The target is the BUD31 homolog, a eukaryotic protein associated with the spliceosome. The site is a largely helical surface that mixes hydrophobic side chains with polar and charged ones, and the binder is a nanobody. All structures and changes in binding described here are predictions, not measurements.

Target sequence: MPKVKRSRKPPPEGWELIEPTLDELDQKMREAETESHEGKRKVEALWPIFRIHHQKSRYIFDLFYKRKAISRTLYDYCIKEVMRIRT

Starting nanobody: QVQLQESGGGLVQAGGSLRLSCAASGRISDLNLLGWYRQAPGKERELVATINSRDYTKYADSVRGRFTIARDNAKNTVYLQMNSLNPEDTAVYYCNALRPGPRPFEIPDYWGQGTQVTVSS

Co-folded model of the target and the binder:
């Protein structure tokens, strides 16, 4: 089965620790984007996507600042590559 | 809500070993990141070891090669095997779990009460 990578550059050390949670949140975003919006206003259809995007950002922030569980290099990678890739 | 309870701390001679256990009231397989932190008097709490849902582990440099984190989902327990202990390992050790919550803007953070480890020279 072919693998789909988010970036062609190898991620920094420690990526494997946080990847499952980020994948889970990305899956929730894809489900929210394809969910039926019949009978919903555009703003109501987008709320789950904005909420999941914020949750992803908060997770990365807490890992670095509160938990000190990831390096500055990995934090910067997440902010620049992971958060900016999703719109 | 998840409650965490540490056990296995105590007094040990330098070079000795201890095994810490952390029992969870909920399923640990539902938690994204599990770990051990420690805090010595007058110092900030620091990461010791962490393990994710796919068994990827990370260790602080000061404990690498001496400590091993493991989890047993059937027993809802996380372990920290500590070998070759030295006095600088003296601290209160806390079990921790982290997962994104079901509500927006929430990252639930669960901590145990801590267990004292004292290593005499």
């Amino acid at each position: 089965m072919p693998k789909v990578k988010r970036s062609r550059k190898p991620p920094p050390e420690g990526w494997e620790l946080i990847e499952p949670t980020l994948d889970e949140l990305d899956q929730k975003m894809r489900e929210a984007e394809t969910e039926s919006h019949e009978g919903k206003r555009k703003v109501e259809a987008l709320w789950p996507i904005f909420r999941i995007h914020h949750q992803k950002s908060r997770y990365i922030f807490d890992l670095f600042y509160k938990r000190k569980a990831i390096s500055r290099t990995l934090y910067d990678y997440c902010i620049k590559e992971v958060m900016r890739i999703r719109t | 809500q998840v409650q965490l309870q540490e056990s296995g701390g105590g007094l040990v001679q330098a070079g000795g070993s201890l095994r810490l256990s952390c029992a969870a009231s909920g399923r640990i397989s539902d938690l994204n990141l599990l770990g051990w932190y420690r805090q010595a008097p007058g110092k900030e709490r620091e990461l010791v070891a962490t393990i994710n849902s796919r068994d990827y582990t990370k260790y602080a440099d000061s404990v690498r090669g001496r400590f091993t984190i493991a989890r047993d989902n059937a027993k809802n327990t996380v372990y920290l095997q500590m070998n070759s202990l030295n006095p600088e390992d003296t601290a209160v050790y806390y079990c921790n779990a982290l997962r994104p919550g079901p509500r927006p803007f929430e990252i639930p953070d669960y901590w145990g009460q801590g267990t004292q480890v004292t290593v005499s020279s």

Residues are numbered sequentially along each chain, not by an antibody scheme. At the start, the nanobody's CDR1 and CDR2 loops gather around target Leu17 and Thr21, while CDR3 reaches target Gln55 and Arg67. Each variant is made from, and compared with, the best design so far, called the template.

Arg103Leu, in CDR3, leaves predicted affinity about the same. Both side chains only graze target Gln55, so the charge probably matters little here.

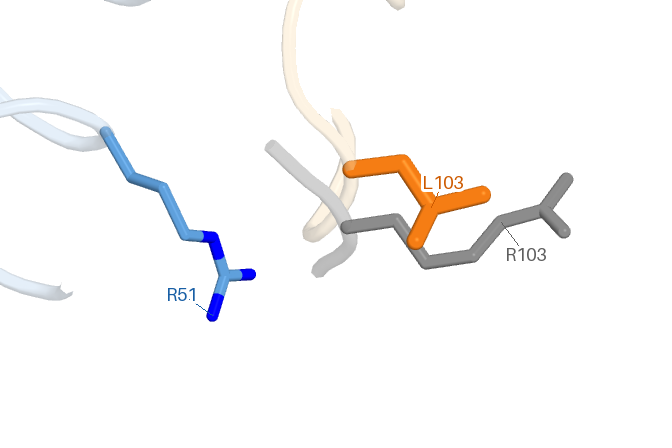
Arg103Leu near target Arg51, with the old side chain gray, the new one orange and target residues blue. Each close-up shows one of several predicted models, with close polar atoms joined by dashes; some don't hold up in repeat predictions, and the text doesn't count them.

With Lys58Val/Ile107Glu, computed binding holds steady. In CDR2, valine keeps the lysine's contact with target Leu17 but loses its hydrogen bond to the Ala69 backbone. In CDR3, glutamate still lies against target Arg58 but leaves Gln55, which gains a hydrogen bond from the backbone of binder Pro102. The template stays.

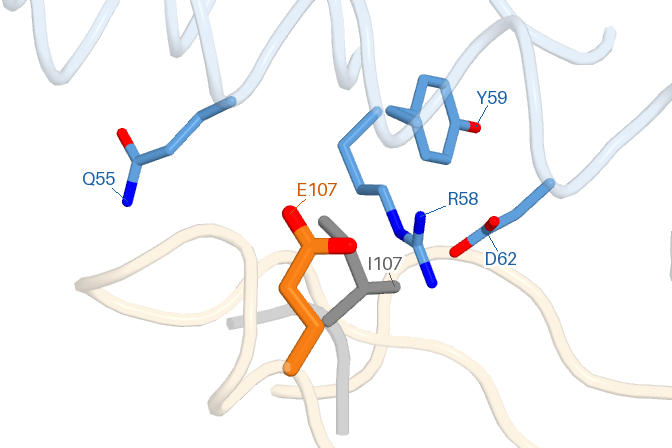
Ile107Glu with target Gln55, Arg58, Tyr59 and Asp62.

Phe105Tyr makes no clear difference to the modelled interaction. Either CDR3 ring rests on target His54, and the added hydroxyl finds no partner.

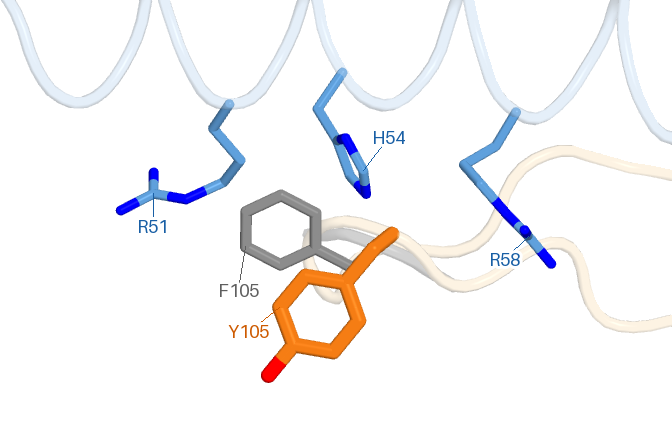
Phe105Tyr with target Arg51, His54 and Arg58.

Asn32Ile/Asn52Ile/Asn96Glu is predicted to diminish binding, and no reliable pose emerges. The asparagines, one in each CDR, hydrogen-bond respectively to target Thr21 and Glu24, the backbone of Glu16 and Leu17, and Arg67. Isoleucine side chains cannot form such bonds, a plausible cause, though the three effects cannot be separated.

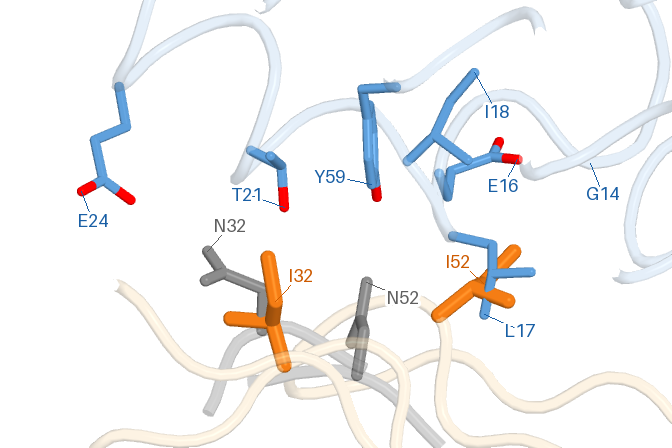
Asn52Ile and Asn32Ile laid onto the template's pose, near target Glu16, Leu17, Thr21 and Glu24.

Predicted affinity is essentially unchanged by Pro104Leu. The CDR3 leucine keeps proline's contact with target Arg51 and reaches Trp47, while the neighboring backbone bonds to target Arg51 and Gln55. These extra contacts bring no evident benefit.

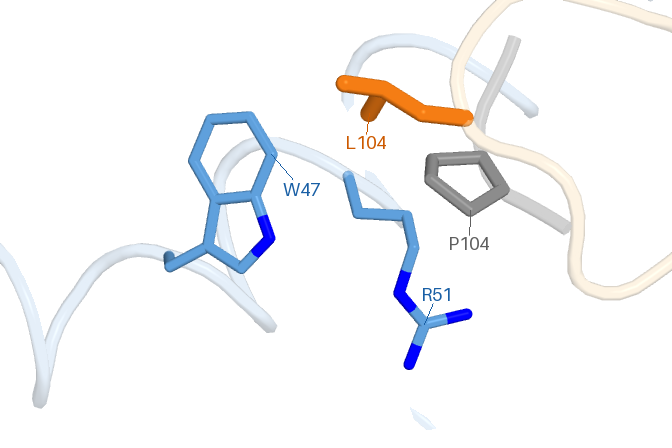
Pro104Leu with target Trp47 and Arg51.

Computed binding goes down with Asn32Tyr/Asn96Tyr, which cannot be placed confidently on the target. Tyrosine can hydrogen-bond, but its long ring may not fit where the compact amides reach target Thr21, Glu24 and Arg67.

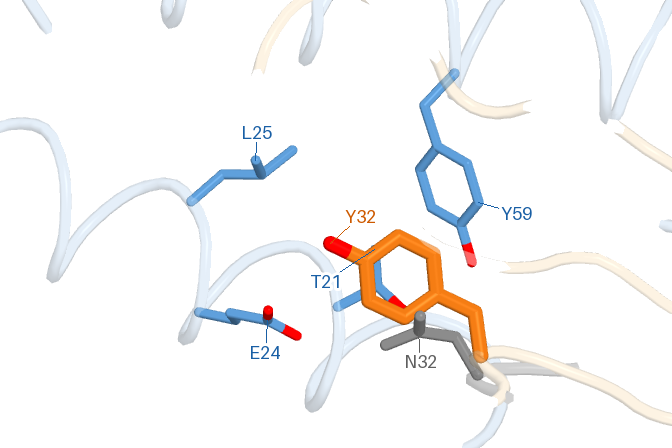
Asn32Tyr laid onto the template's pose, near target Thr21, Glu24, Leu25 and Tyr59.

Lys58Val/Pro100Val/Phe105Tyr gives a predicted gain and becomes the template. Val58 and Tyr105 still contact target Leu17 and His54, respectively. In CDR3, Val100 keeps proline's contacts with target Thr21 and Gln55 and adds Leu25 and Tyr59, whose nonpolar surfaces suit a branched hydrocarbon. That packing is a plausible explanation, but Pro100Val is not tested alone.

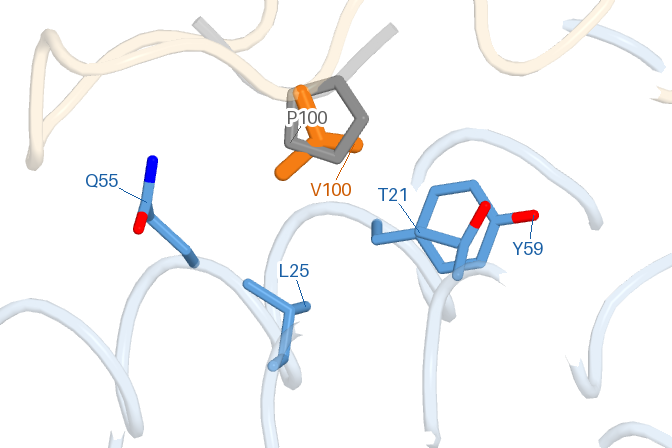
Pro100Val among target Thr21, Leu25, Gln55 and Tyr59.

The modelled interaction gets stronger with Gly101Asn/Ile107Pro, and both CDR3 replacements are carried forward. Glycine bonds to target Gln55 through its backbone, whereas asparagine offers an amide that both bonds to it and lies against it. Proline gives up isoleucine's contact with target Arg58 but may stiffen the loop. Framework Tyr37 shifts its hydrogen bond from the backbone of target Arg67 to the side chain, and binder Pro104 leaves target Arg51. Neither replacement can be credited individually.

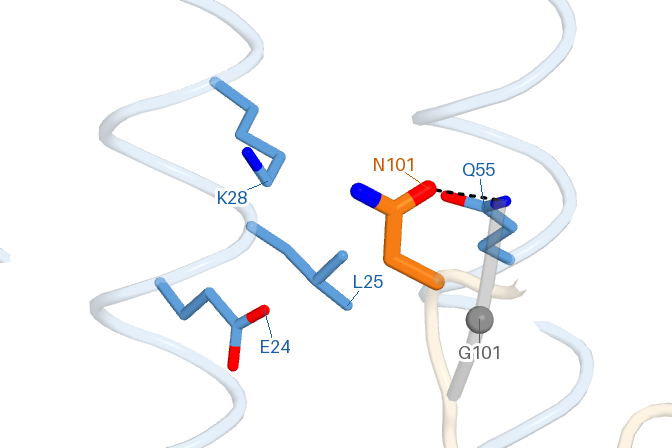
Gly101Asn with target Glu24, Leu25, Lys28 and Gln55.

Leu33Ile/Asn52Tyr/Leu98Tyr brings a large predicted loss, with no dependable pose. In the template, Leu33 of CDR1 and Asn52 of CDR2 sit against target Leu17, and Leu98 of CDR3 against target Tyr59 and Arg67. Altered branching and two bulky rings may crowd these contacts and disrupt Asn52's bonds to the target backbone.

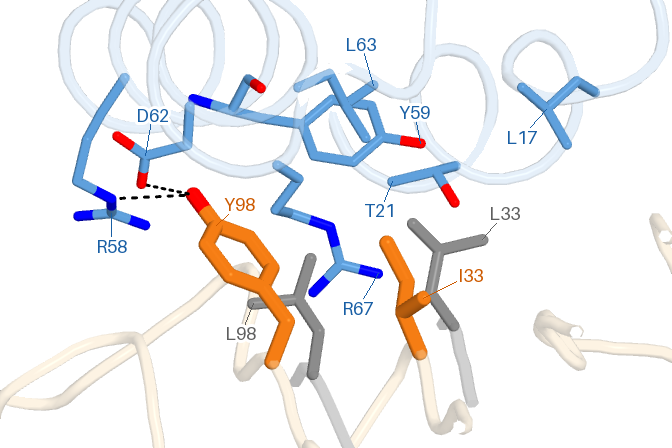
Leu98Tyr and Leu33Ile near target Leu17, Tyr59 and Arg67.

Pro107Glu has little effect on computed binding. Neither residue makes a lasting target contact, and the tie argues against proline's rigidity being essential in this template.

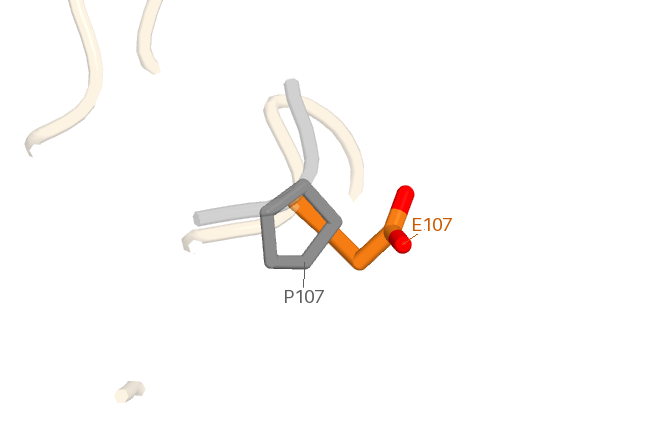
Pro107Glu, with no target residue close enough to be drawn.

Pro102Val likewise leaves predicted affinity level. This CDR3 proline brushes target Gln55, and valine brushes Arg51 too, probably too lightly to matter.

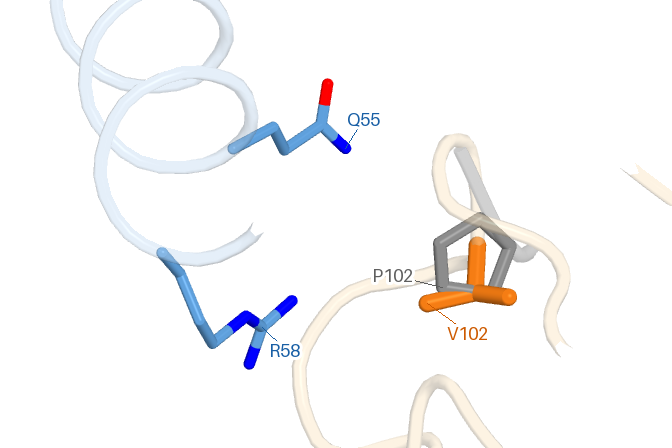
Pro102Val near target Gln55 and Arg58.

Predicted affinity is much lower for Asn32Asp/Val58Leu. Leucine preserves the contact with target Leu17. Aspartate still bonds to target Thr21, but replaces the hydrogen bond to Glu24 with a nearby like charge, making repulsion a likely contributor. Binder Tyr37 also loses its bond to target Arg67, and a new salt bridge from framework Glu44 to target Lys68 does not compensate.

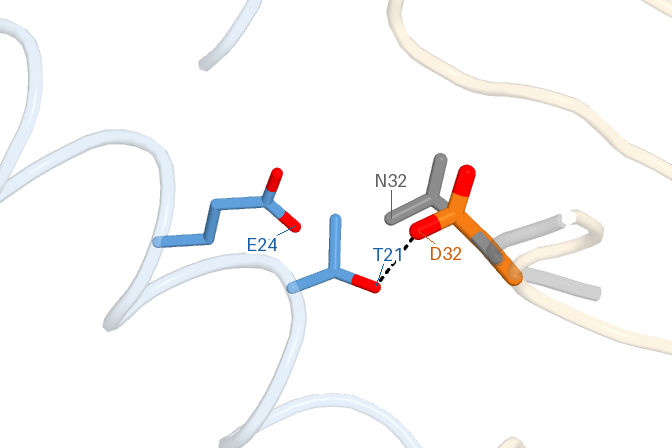
Asn32Asp beside target Thr21 and Glu24.

Asn96Ser/Asp109Ile makes the modelled interaction far weaker. Serine retains the hydrogen bond to target Arg67, but isoleucine cannot reproduce the salt bridge that CDR3 Asp109 makes with it. The pose shifts, breaking the bonds from binder Asn32 to target Glu24 and from binder Tyr37 to Arg67. The salt bridge may help hold the whole nanobody in register.

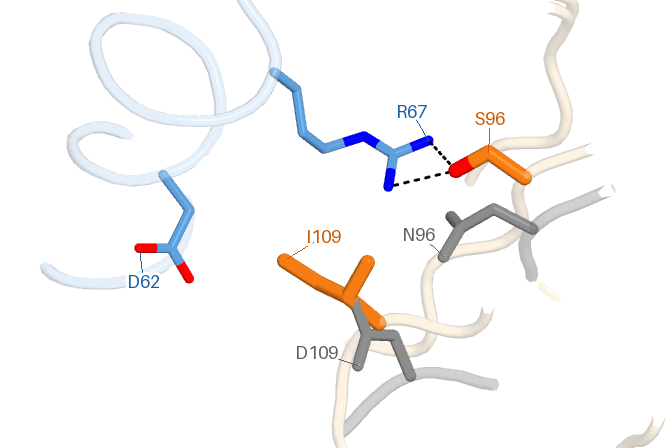
Asp109Ile and Asn96Ser near target Asp62 and Arg67.

Tyr56Trp/Leu98Ala is predicted to diminish binding sharply, and its placement is uncertain. Tyr56 of CDR2 covers target Gly14, Glu16 and Leu17, where tryptophan may be too large. Alanine probably cannot fill leucine's space against target Tyr59 and Arg67. Either could be responsible.

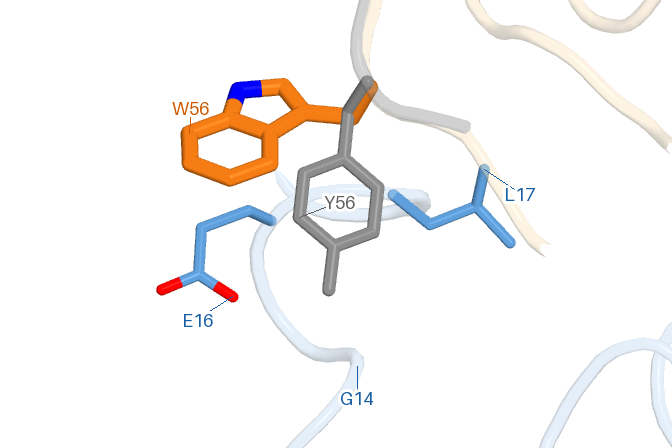
Tyr56Trp with target Gly14, Glu16 and Leu17.

Computed binding goes down steeply with Ser53Ile/Pro108Lys/Asp109Glu. In CDR2, isoleucine turns a glancing contact with target Pro20 into packing. In CDR3, lysine loses proline's faint contact with target Arg58, while glutamate keeps the Arg67 salt bridge. Binder Val100 leaves target Leu25, but other contacts appear, so the contacts do not readily explain a loss this large.

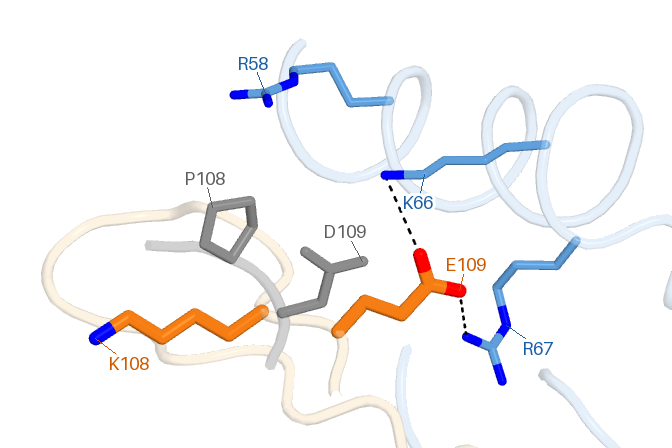
Asp109Glu and Pro108Lys near target Arg58, Lys66 and Arg67.

Pro104Tyr is predicted to boost binding and joins the template. Pro104 has no steady target contact by this stage, whereas Tyr104 bonds to target Gln55 through its backbone. Binder Asn101 adds a backbone bond to the same glutamine and binder Arg99 forms a salt bridge with target Glu24, although binder Val100 leaves target Tyr59. The benefit seems to come from a rearranged loop rather than ring packing. Removing proline frees a backbone NH, but leucine did that without benefit in the starting design, so side chain or context probably matters too.

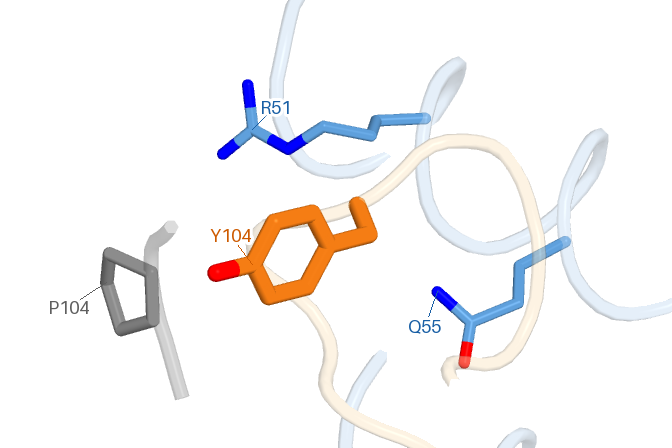
Pro104Tyr near target Arg51 and Gln55, with the old binder laid onto the new pose.

Predicted affinity is lower with Pro107Leu. In the current template, Pro107 nestles against target Gln55, Arg58 and Tyr59, while leucine contacts Arg58 and Asp62. Some packing is gained elsewhere, but binder Asn32 and Tyr37 lose their bonds to target Glu24 and Arg67. This position tolerated glutamate earlier, so the preference for proline may depend on the rearranged loop.

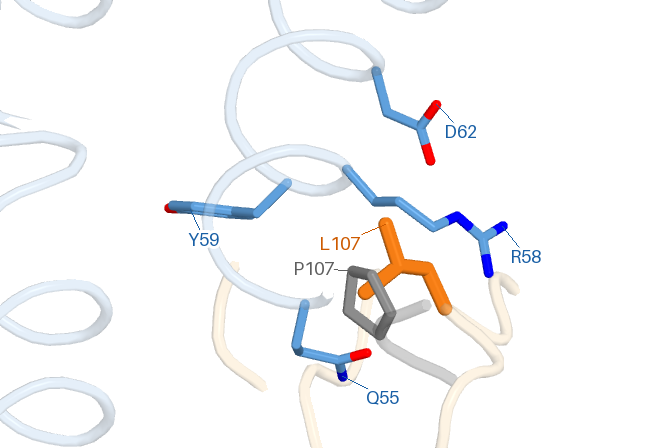
Pro107Leu with target Gln55, Arg58, Tyr59 and Asp62.

The best design therefore carries Lys58Val/Pro100Val/Gly101Asn/Pro104Tyr/Phe105Tyr/Ile107Pro. Its predicted affinity is far higher than the starting nanobody's, and its interface is modelled with confidence.

Final nanobody: QVQLQESGGGLVQAGGSLRLSCAASGRISDLNLLGWYRQAPGKERELVATINSRDYTVYADSVRGRFTIARDNAKNTVYLQMNSLNPEDTAVYYCNALRVNPRYYEPPDYWGQGTQVTVSS

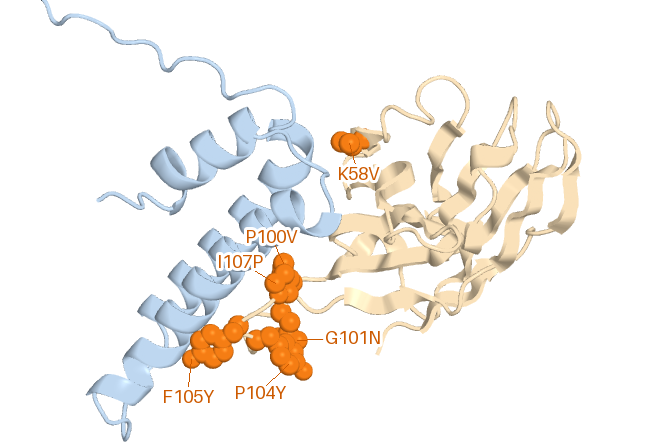
The final complex, with the target pale blue, the binder pale orange and side chains that differ from the start as orange spheres.

The predictions favor keeping the contacts around target Leu17, Glu24 and Arg67. Leu17 is enclosed by binder Leu33, Thr50, Tyr56 and Val58, with Asn52 bonding to its backbone. Glu24 suits a neutral hydrogen-bond donor at binder position 32 and a positive charge at 99. Arg67 is held by binder Tyr37, Asn96 and the acidic Asp109, with Leu98 packed on target Tyr59 nearby.

In CDR3, the favored arrangement has a small hydrophobic side chain at 100 against target Leu25, backbone bonds from Asn101 and Tyr104 to target Gln55, and a compact proline at 107. In the final model, binder Tyr105 lies among target Trp47, Phe50, Arg51 and His54, and binder Glu106 pairs with target Arg58. Positions 102 and 103 appeared tolerant in earlier templates. The changes to avoid, all inferred from combined replacements, are a negative charge beside target Glu24, loss of the acid facing Arg67, bulky substitutes for binder Asn32, Asn52 and Asn96, and large changes in size at Leu98.